Biochemist: The target is the toxin Doc from Acidimicrobiaceae, and the binder is a nanobody, numbered here sequentially along its chain rather than by an antibody scheme.
Target sequence: MTRYIDLADFLIIAEAVLGIDAKVLARSVRIDLAESALYSPSSSFDGIEFYQGFALKAAVLVMHLVKNHPLPDGNKRSSYVCLREFVHRNNYTWKTGANDEIVSTMIKVASDDITLEELTKWISSRILPA
Starting nanobody, our first parent sequence: QVQLVESGGSLVQPGGSLRLSCAASGRTFSNLFMGWFRQAPGKEREFVAAIDWFLGISNYADSAKGRFTLSRDNTKNTVYLQMNSLKPDDTAVYYCAAGQGSGDVSRAERYDYWGQGTQVTVSS

The predicted pose of the binder on its target:
Amino acid sequence: MTRYIDLADFLIIAEAVLGIDAKVLARSVRIDLAESALYSPSSSFDGIEFYQGFALKAAVLVMHLVKNHPLPDGNKRSSYVCLREFVHRNNYTWKTGANDEIVSTMIKVASDDITLEELTKWISSRILPA
Amino acid sequence: QVQLVESGGSLVQPGGSLRLSCAASGRTFSNLFMGWFRQAPGKEREFVAAIDWFLGISNYADSAKGRFTLSRDNTKNTVYLQMNSLKPDDTAVYYCAAGQGSGDVSRAERYDYWGQGTQVTVSS
């Protein structure tokens, strides 16, 4: 059973990234955009998961968070930390590679220079069973 | 805030094809799920297909799989439903809908905005 990142989790992560208290941050966050991005990976149709596979769900989470831009700042960093947390709470280990590859990948997400399939493959190559 | 206008419905013969369009206005398509539903006379509205607007991933009701294809055009804020191999029981008013997509996107209750519908009739 997949354990998803919820709004409370996201605000704690964003607090750590931005250095702003989570309760104060909750007043400045675009809540509707955050919830849309956080909850969409769990979407279903007729009792069937809309996004099948853990790596695909993780890619959807990252793409929606980066593109929806729910924070005033730190959306790429917060999305990457959310990705790491999503991986770890679901009993995977994240295989950290070079920092420049991580940064360039997150920039490509923001600029539409990476497809969902490519991001899914990138994530899949970086997760190992815990 | 979001306005949806369907077009492309017409009379076709069995085995024929149609492409329905759903043009959206009032905001960008970021973070929207778009759905197509249909309603035949005397029946409840039934799910046909849904697409994650931003990511382009689509899923289909069993009655539509293999015959219908969703696509979208970001530059025109438009979703297309290509319907092939049409059968008489595809006859219905087709509705386009938009929502945030949390939960079961085959459920009409998950959609906040609806078009007025376009009639598709499949008859010899």
All structures and binding effects discussed here are computed, the effects coming from a model's own scoring of the interface; nothing was measured. The first mutation is D104T, in CDR3, which swaps an acidic side chain for a small, uncharged hydroxyl one. How does that mutant fare?

Structural biologist: D104T is predicted to be strongly deleterious. In the parent sequence, the Asp104 side chain hydrogen-bonds to the backbone of the target's Asp46 and rests against the target's Phe45. For the mutant, the model settles on no reliable placement, so Thr104 has no contacts we can trust. Threonine can hydrogen-bond too, but it lacks the carboxylate's charge, and my inference is that it makes a weaker partner here. The parent sequence stays as it was.

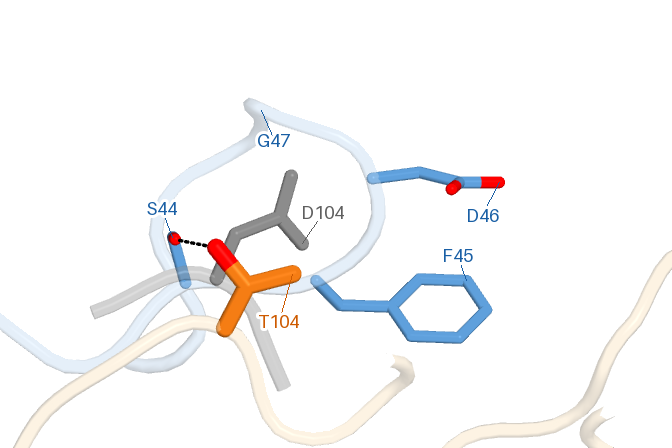
D104T, with the old side chain in gray, the new one in orange and the target's Ser44, Phe45, Asp46 and Gly47 in blue. These views use one predicted model apiece and draw its polar contacts as dashes; the text follows the consensus of the predictions, so the two can differ.

Biochemist: Two residues along CDR3 is Ser106. What does S106W do, replacing a small polar side chain with the largest aromatic one?

Structural biologist: This mutation is also predicted to be strongly deleterious. Ser106 touches the target's Phe45 and Asp46, and its side chain hydrogen-bonds to the backbone of Asp46. The modelled position of Trp106 is too uncertain to interpret. Tryptophan is probably too bulky for a spot that serine fills, though that is inferred from size alone. We keep the parent sequence.

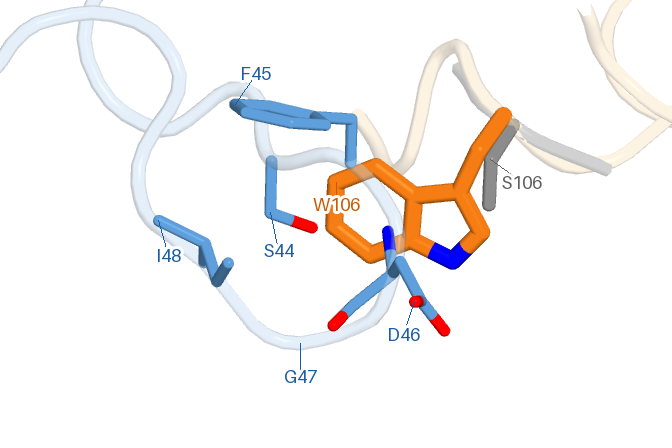
S106W laid onto the parent's pose, with the target's Ser44, Phe45, Asp46, Gly47 and Ile48.

Biochemist: Moving to CDR1, consider F33L. It stays hydrophobic but gives up the aromatic ring.

Structural biologist: F33L is predicted to be strongly deleterious. Phe33 lies against two aromatic residues of the target, Phe50 and Tyr51. The model can't place the leucine mutant reliably, so what replaces those contacts is unknown. A plausible reason is that leucine, smaller and without a ring, is a poorer neighbor for the two aromatics. The parent sequence is retained.

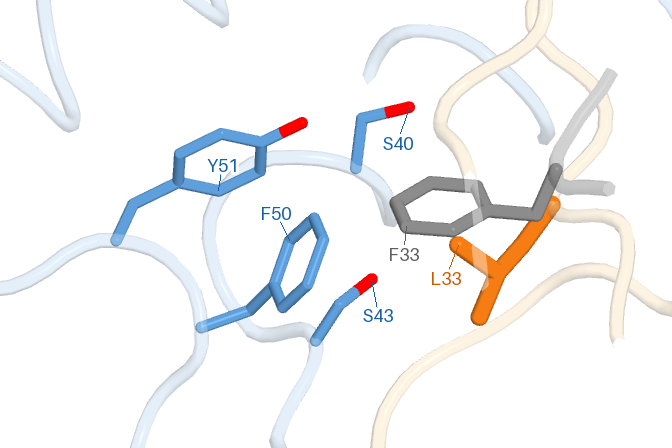
F33L, with the target's Ser40, Ser43, Phe50 and Tyr51.

Biochemist: In CDR2, A50L enlarges a very small side chain. Does the extra hydrophobic surface help?

Structural biologist: No, the mutation is predicted to be strongly deleterious. Ala50 makes only marginal contact with the target's Phe50, and the mutant's pose is not dependable enough to show where Leu50 goes. The likely problem is size, with little room for a longer side chain beside that phenylalanine. Nothing is carried forward.

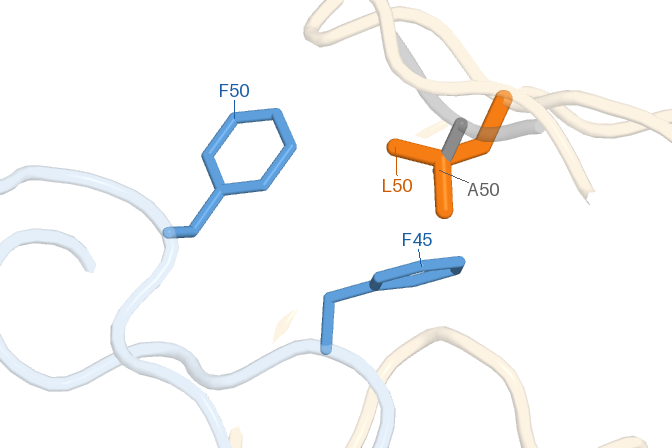
A50L, with the target's Phe45 and Phe50.

Biochemist: Back in CDR3, G101W goes from no side chain at all to the bulkiest one. What is the prediction?

Structural biologist: It is predicted to be neutral. Gly101 offers a backbone hydrogen bond to the target's Ser43. In the mutant that bond is gone, and Trp101 instead lies against the target's Glu35, Ser36 and Tyr39. The new aromatic contacts may roughly offset the lost hydrogen bond. With no gain to keep, the parent sequence remains the reference.

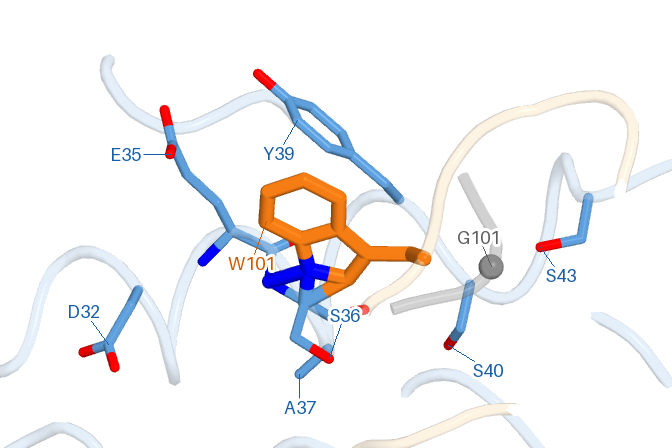
G101W, with the target's Asp32, Glu35, Ser36, Ala37, Tyr39, Ser40 and Ser43.

Biochemist: Next is L55F in CDR2, one hydrophobic residue for a larger, aromatic one.

Structural biologist: The L55F mutant is predicted to be deleterious. Leu55 sits among the target's Val60, Met63, His64 and Leu116, a mostly hydrophobic group. The model gives no trustworthy position for Phe55. Since both residues are hydrophobic, the ring's size and shape are the likelier cause. Leu55 stays.

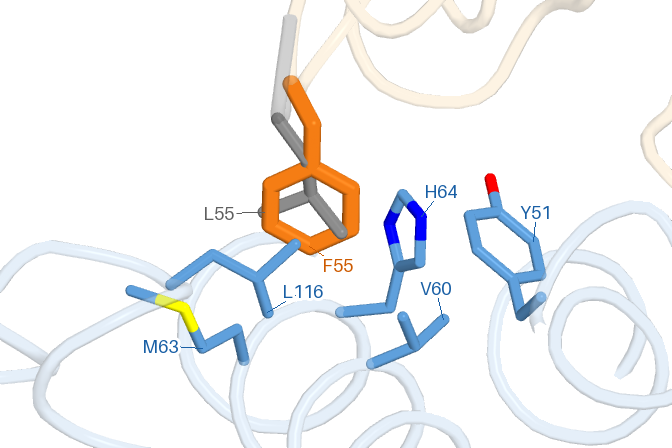
L55F, with the target's Tyr51, Val60, Met63, His64 and Leu116.

Biochemist: What about D52H, also in CDR2? It trades an acid for an aromatic side chain that can still hydrogen-bond.

Structural biologist: That mutation is predicted to be strongly deleterious. Asp52 hydrogen-bonds to the target's Tyr51 and His64 and also touches the Tyr51 side chain. No clear pose emerges for His52. Histidine lacks the negative charge and is larger, and either difference could upset this paired interaction. The parent sequence keeps its aspartate.

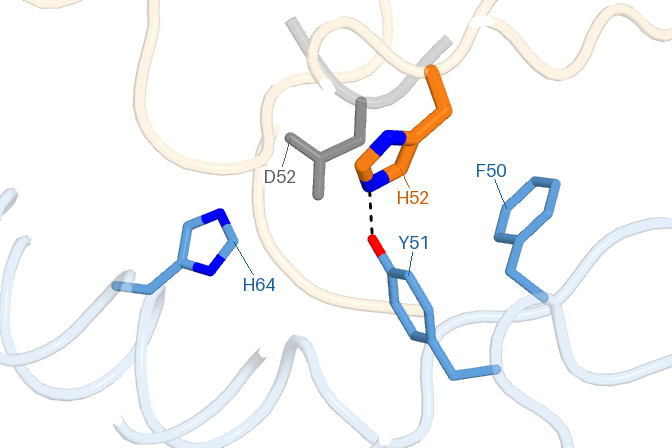
D52H, with the target's Phe50, Tyr51 and His64.

Biochemist: Position 50 again, this time with A50T. Threonine is smaller than leucine and partly polar.

Structural biologist: A50T is predicted to be strongly deleterious as well. The starting point is the same slight contact between Ala50 and the target's Phe50, and again the mutant has no placement worth reading. Leucine and threonine differ in polarity, but both are larger than alanine, so size is the simplest shared explanation. Ala50 is retained.

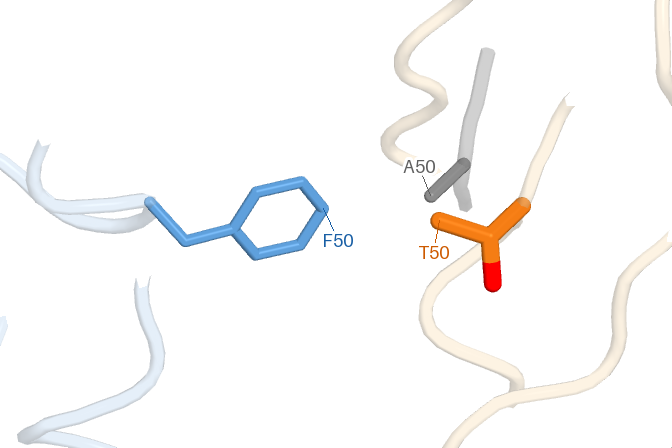
A50T, with the target's Phe50.

Biochemist: And D52L? It is close to aspartate in size but has neither charge nor hydrogen-bonding ability.

Structural biologist: It is predicted to be strongly deleterious. Leucine cannot replace the side-chain hydrogen bonds from Asp52 to the target's Tyr51 and His64, and the model does not place the mutant with any certainty. Together with D52H, this suggests that the acidic group itself matters. The parent sequence is unchanged.

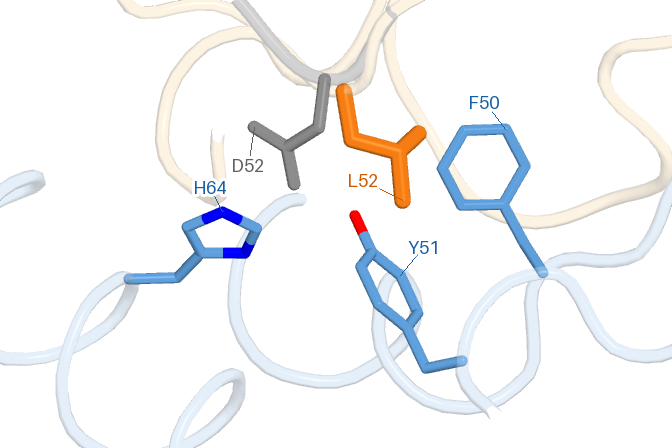
D52L laid onto the parent's pose, with the target's Phe50, Tyr51 and His64.

Biochemist: V105T in CDR3 keeps almost the same shape but swaps a methyl group for a hydroxyl. Is that tolerated?

Structural biologist: It is predicted to be strongly deleterious. Val105 shares a backbone-to-backbone hydrogen bond with the target's Ser44, while its side chain rests on the target's Phe50. The mutant's pose is too unsure to say whether either contact survives. As the two side chains are so alike in size, the added polarity against Phe50 is the likeliest reason. Val105 stays.

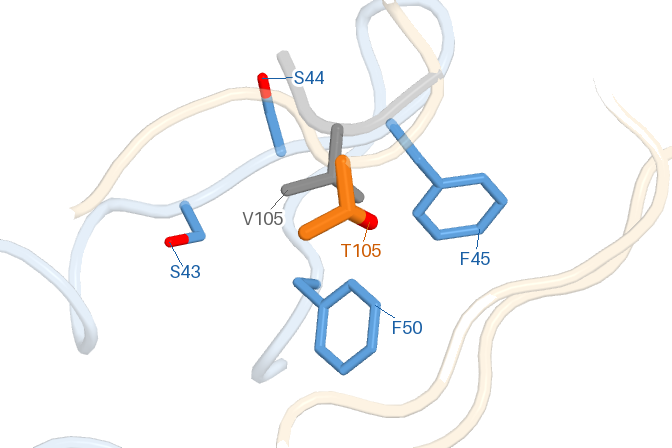
V105T laid onto the parent's pose, with the target's Ser43, Ser44, Phe45 and Phe50.

Biochemist: Still in CDR3, S102G removes a side chain altogether. What happens?

Structural biologist: S102G is predicted to be beneficial. Ser102 only grazes the target's Tyr39 and Ser43, whereas the backbone of Gly102 hydrogen-bonds to Ser43. That bond takes over from the one Gly101 made, and the backbone of Gly103 gains another to the target's Ser44. Elsewhere, Phe33 exchanges Tyr51 for Ser43, and Phe54 now reaches His64. Glycine's flexibility may let the loop settle closer. This mutant becomes the new parent sequence.

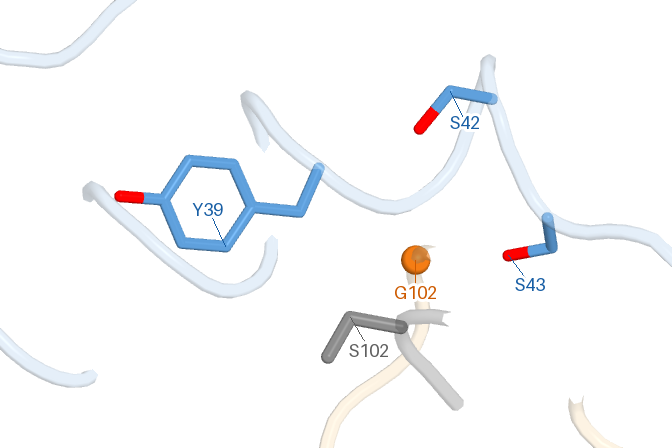
S102G, with the target's Tyr39, Ser42 and Ser43.

Biochemist: From that new parent, G102A adds back a single methyl group. Does it matter?

Structural biologist: It is predicted to be deleterious. Ala102 touches the target's Tyr39, but the backbone hydrogen bond to Ser43 disappears, as does Gly103's backbone bond to Ser44. Serine and alanine both do worse than glycine here, which is consistent with a need for a bare, flexible backbone. Gly102 is kept.

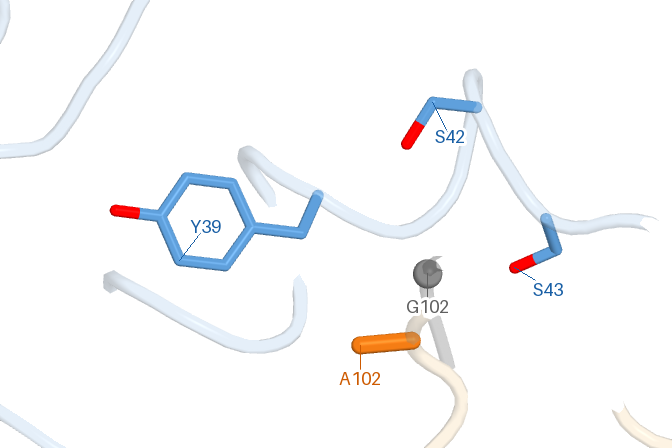
G102A, with the target's Tyr39, Ser42 and Ser43.

Biochemist: Returning to position 106, S106E brings in a longer, negatively charged side chain.

Structural biologist: The S106E mutant is predicted to be strongly deleterious. In the current parent sequence, Ser106 touches the target's Phe45 and hydrogen-bonds to both the backbone and the side chain of Asp46. Glu106 has no dependable modelled position. Putting a negative charge next to the target's acidic Asp46 probably causes repulsion, and the added length may not help. Serine remains.

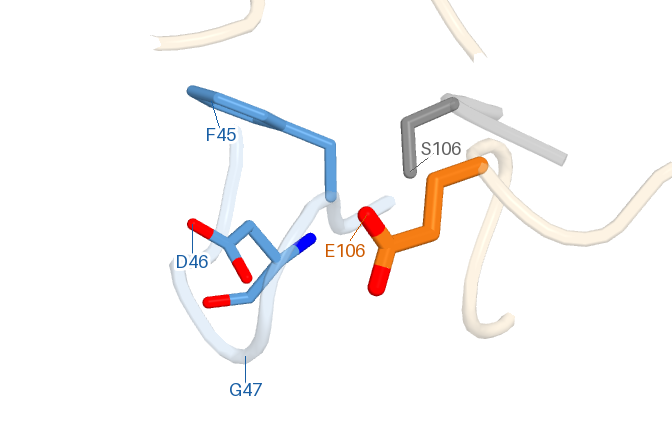
S106E, with the target's Phe45, Asp46 and Gly47.

Biochemist: I51F, in CDR2, turns a branched aliphatic side chain into an aromatic one. How does it do?

Structural biologist: I51F is predicted to be deleterious. The contacts don't tell us why: Ile51 and Phe51 alike make only slight contact with the target's Phe50. The larger ring may disturb the nanobody's own packing, but that is a guess. The parent sequence is unaltered.

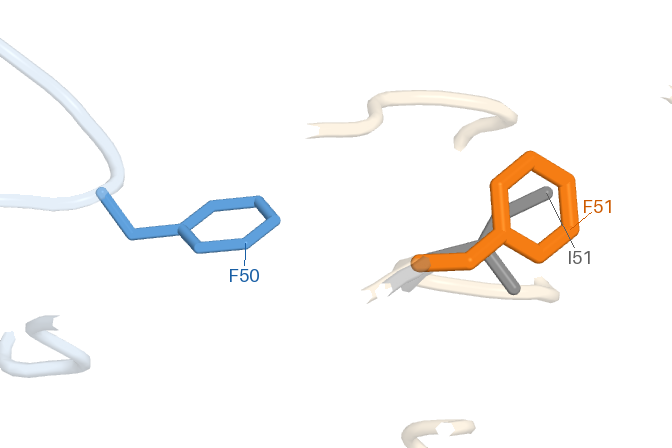
I51F, with the target's Phe50.

Biochemist: S58T, also in CDR2, is gentler still, one extra methyl with the hydroxyl kept.

Structural biologist: Even so, it is predicted to be strongly deleterious. Here too the contacts offer no explanation, since both serine and threonine just brush the target's Phe50. Only the small increase in bulk stands out, and it is a weak basis for so large an effect. We stay with Ser58.

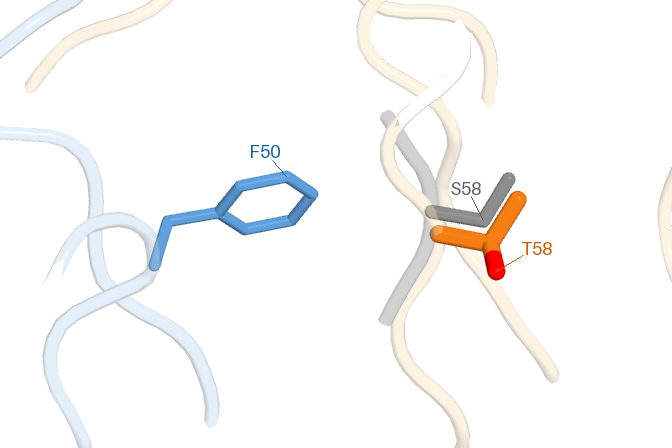
S58T, with the target's Phe50.

Biochemist: One more at position 106: S106A, which simply deletes the hydroxyl.

Structural biologist: S106A is predicted to be deleterious, though less severely than the tryptophan or glutamate mutants. Ala106 still touches the target's Phe45, but both hydrogen bonds to Asp46 are lost. The nanobody's Asp104 also ends up near Asp46, an unfavorable pairing of like charges. The missing hydroxyl is the likely cause. Ser106 holds its place.

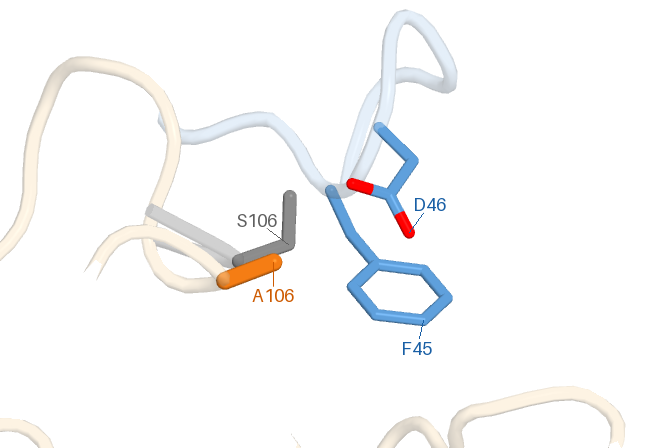
S106A, with the target's Phe45 and Asp46.

Biochemist: In CDR1, L32N exchanges a hydrophobic side chain for a polar amide. What is predicted?

Structural biologist: This mutation is predicted to be beneficial. Leu32 has no lasting contact with the target, while the Asn32 side chain hydrogen-bonds to the target's Ser36. Around it, Phe29 comes to rest on the target's Asn68 and Ser30 on its Asp32, although Asn31 loses a backbone hydrogen bond to Ser36. A polar side chain plausibly suits this polar patch better. L32N is carried forward with S102G.

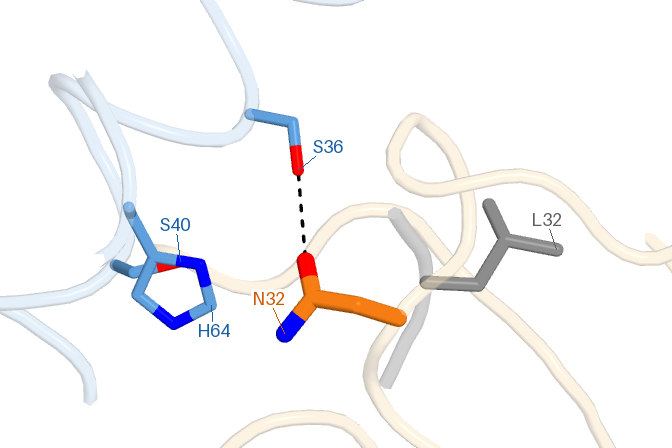
L32N, with the target's Ser36, Ser40 and His64.

Biochemist: On that parent sequence, F54L in CDR2 replaces a ring with a smaller aliphatic side chain.

Structural biologist: F54L is predicted to be beneficial. Phe54 touches the target's Met63, His64 and Lys67; Leu54 keeps the last two and gives up Met63. The gains lie elsewhere: Asn32 hydrogen-bonds to the target's Asn68, and the Gln100 side chain to the backbone of its Asp32. Perhaps the smaller residue lets the nanobody shift slightly and form them. F54L joins the parent sequence.

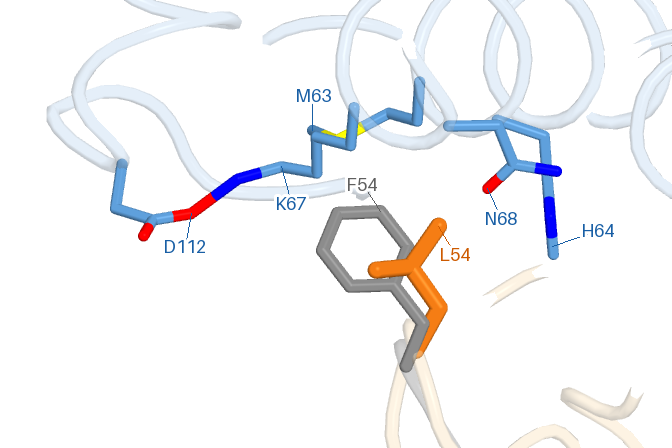
F54L, with the target's Met63, His64, Lys67, Asn68 and Asp112.

Biochemist: So which sequence is best overall?

Structural biologist: The one carrying S102G + L32N + F54L, which together are predicted to be strongly beneficial relative to the starting nanobody.
Final nanobody: QVQLVESGGSLVQPGGSLRLSCAASGRTFSNNFMGWFRQAPGKEREFVAAIDWLLGISNYADSAKGRFTLSRDNTKNTVYLQMNSLKPDDTAVYYCAAGQGGGDVSRAERYDYWGQGTQVTVSS

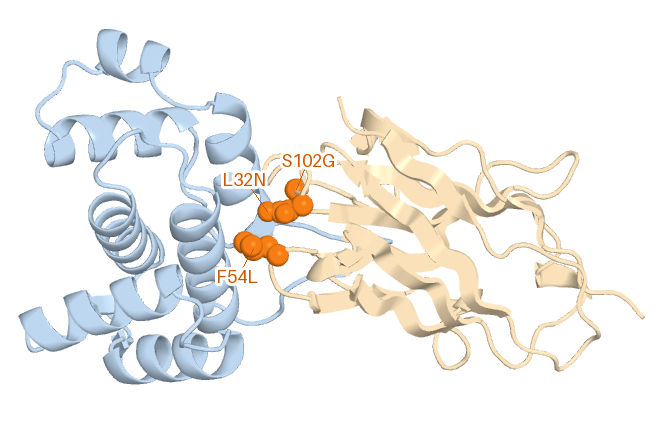
The whole final complex, with the target in pale blue, the nanobody in pale orange and the side chains that differ from the start as orange spheres.

Biochemist: What, then, does this target want from a binder?

Structural biologist: The predictions favor a few specific matches. Around the target's Phe50 and Tyr51, they favor an aromatic residue at 33, a hydrophobic one at 105 and an acid at 52, where Asp52 also reaches His64. Leucine at 55 suits the hydrophobic group of Val60, Met63 and Leu116. Near Asp46, they favor aspartate at 104 and a small, uncharged hydroxyl side chain at 106: alanine loses the hydrogen bonds, glutamate adds like charge and tryptophan adds bulk.

Biochemist: And the positions where something changed for the better?

Structural biologist: Glycine at 102 is preferred over both serine and alanine, apparently because it frees the backbone to bond with Ser43. Asparagine at 32 suits the polar surface around Ser36 and Asn68, and leucine at 54 is preferred over phenylalanine. Those last two were each tested with only one replacement, so the lesson there is narrower.

Biochemist: What should a designer avoid?

Structural biologist: Adding bulk at 50, where both larger residues are predicted to be strongly deleterious, and changing 51 or 58 without good reason, since both mutations there score poorly for reasons the contacts don't reveal. Position 101 looks more forgiving, as even tryptophan is predicted to be neutral, though that was seen only before S102G. Whether any of these nanobodies truly binds is still unknown.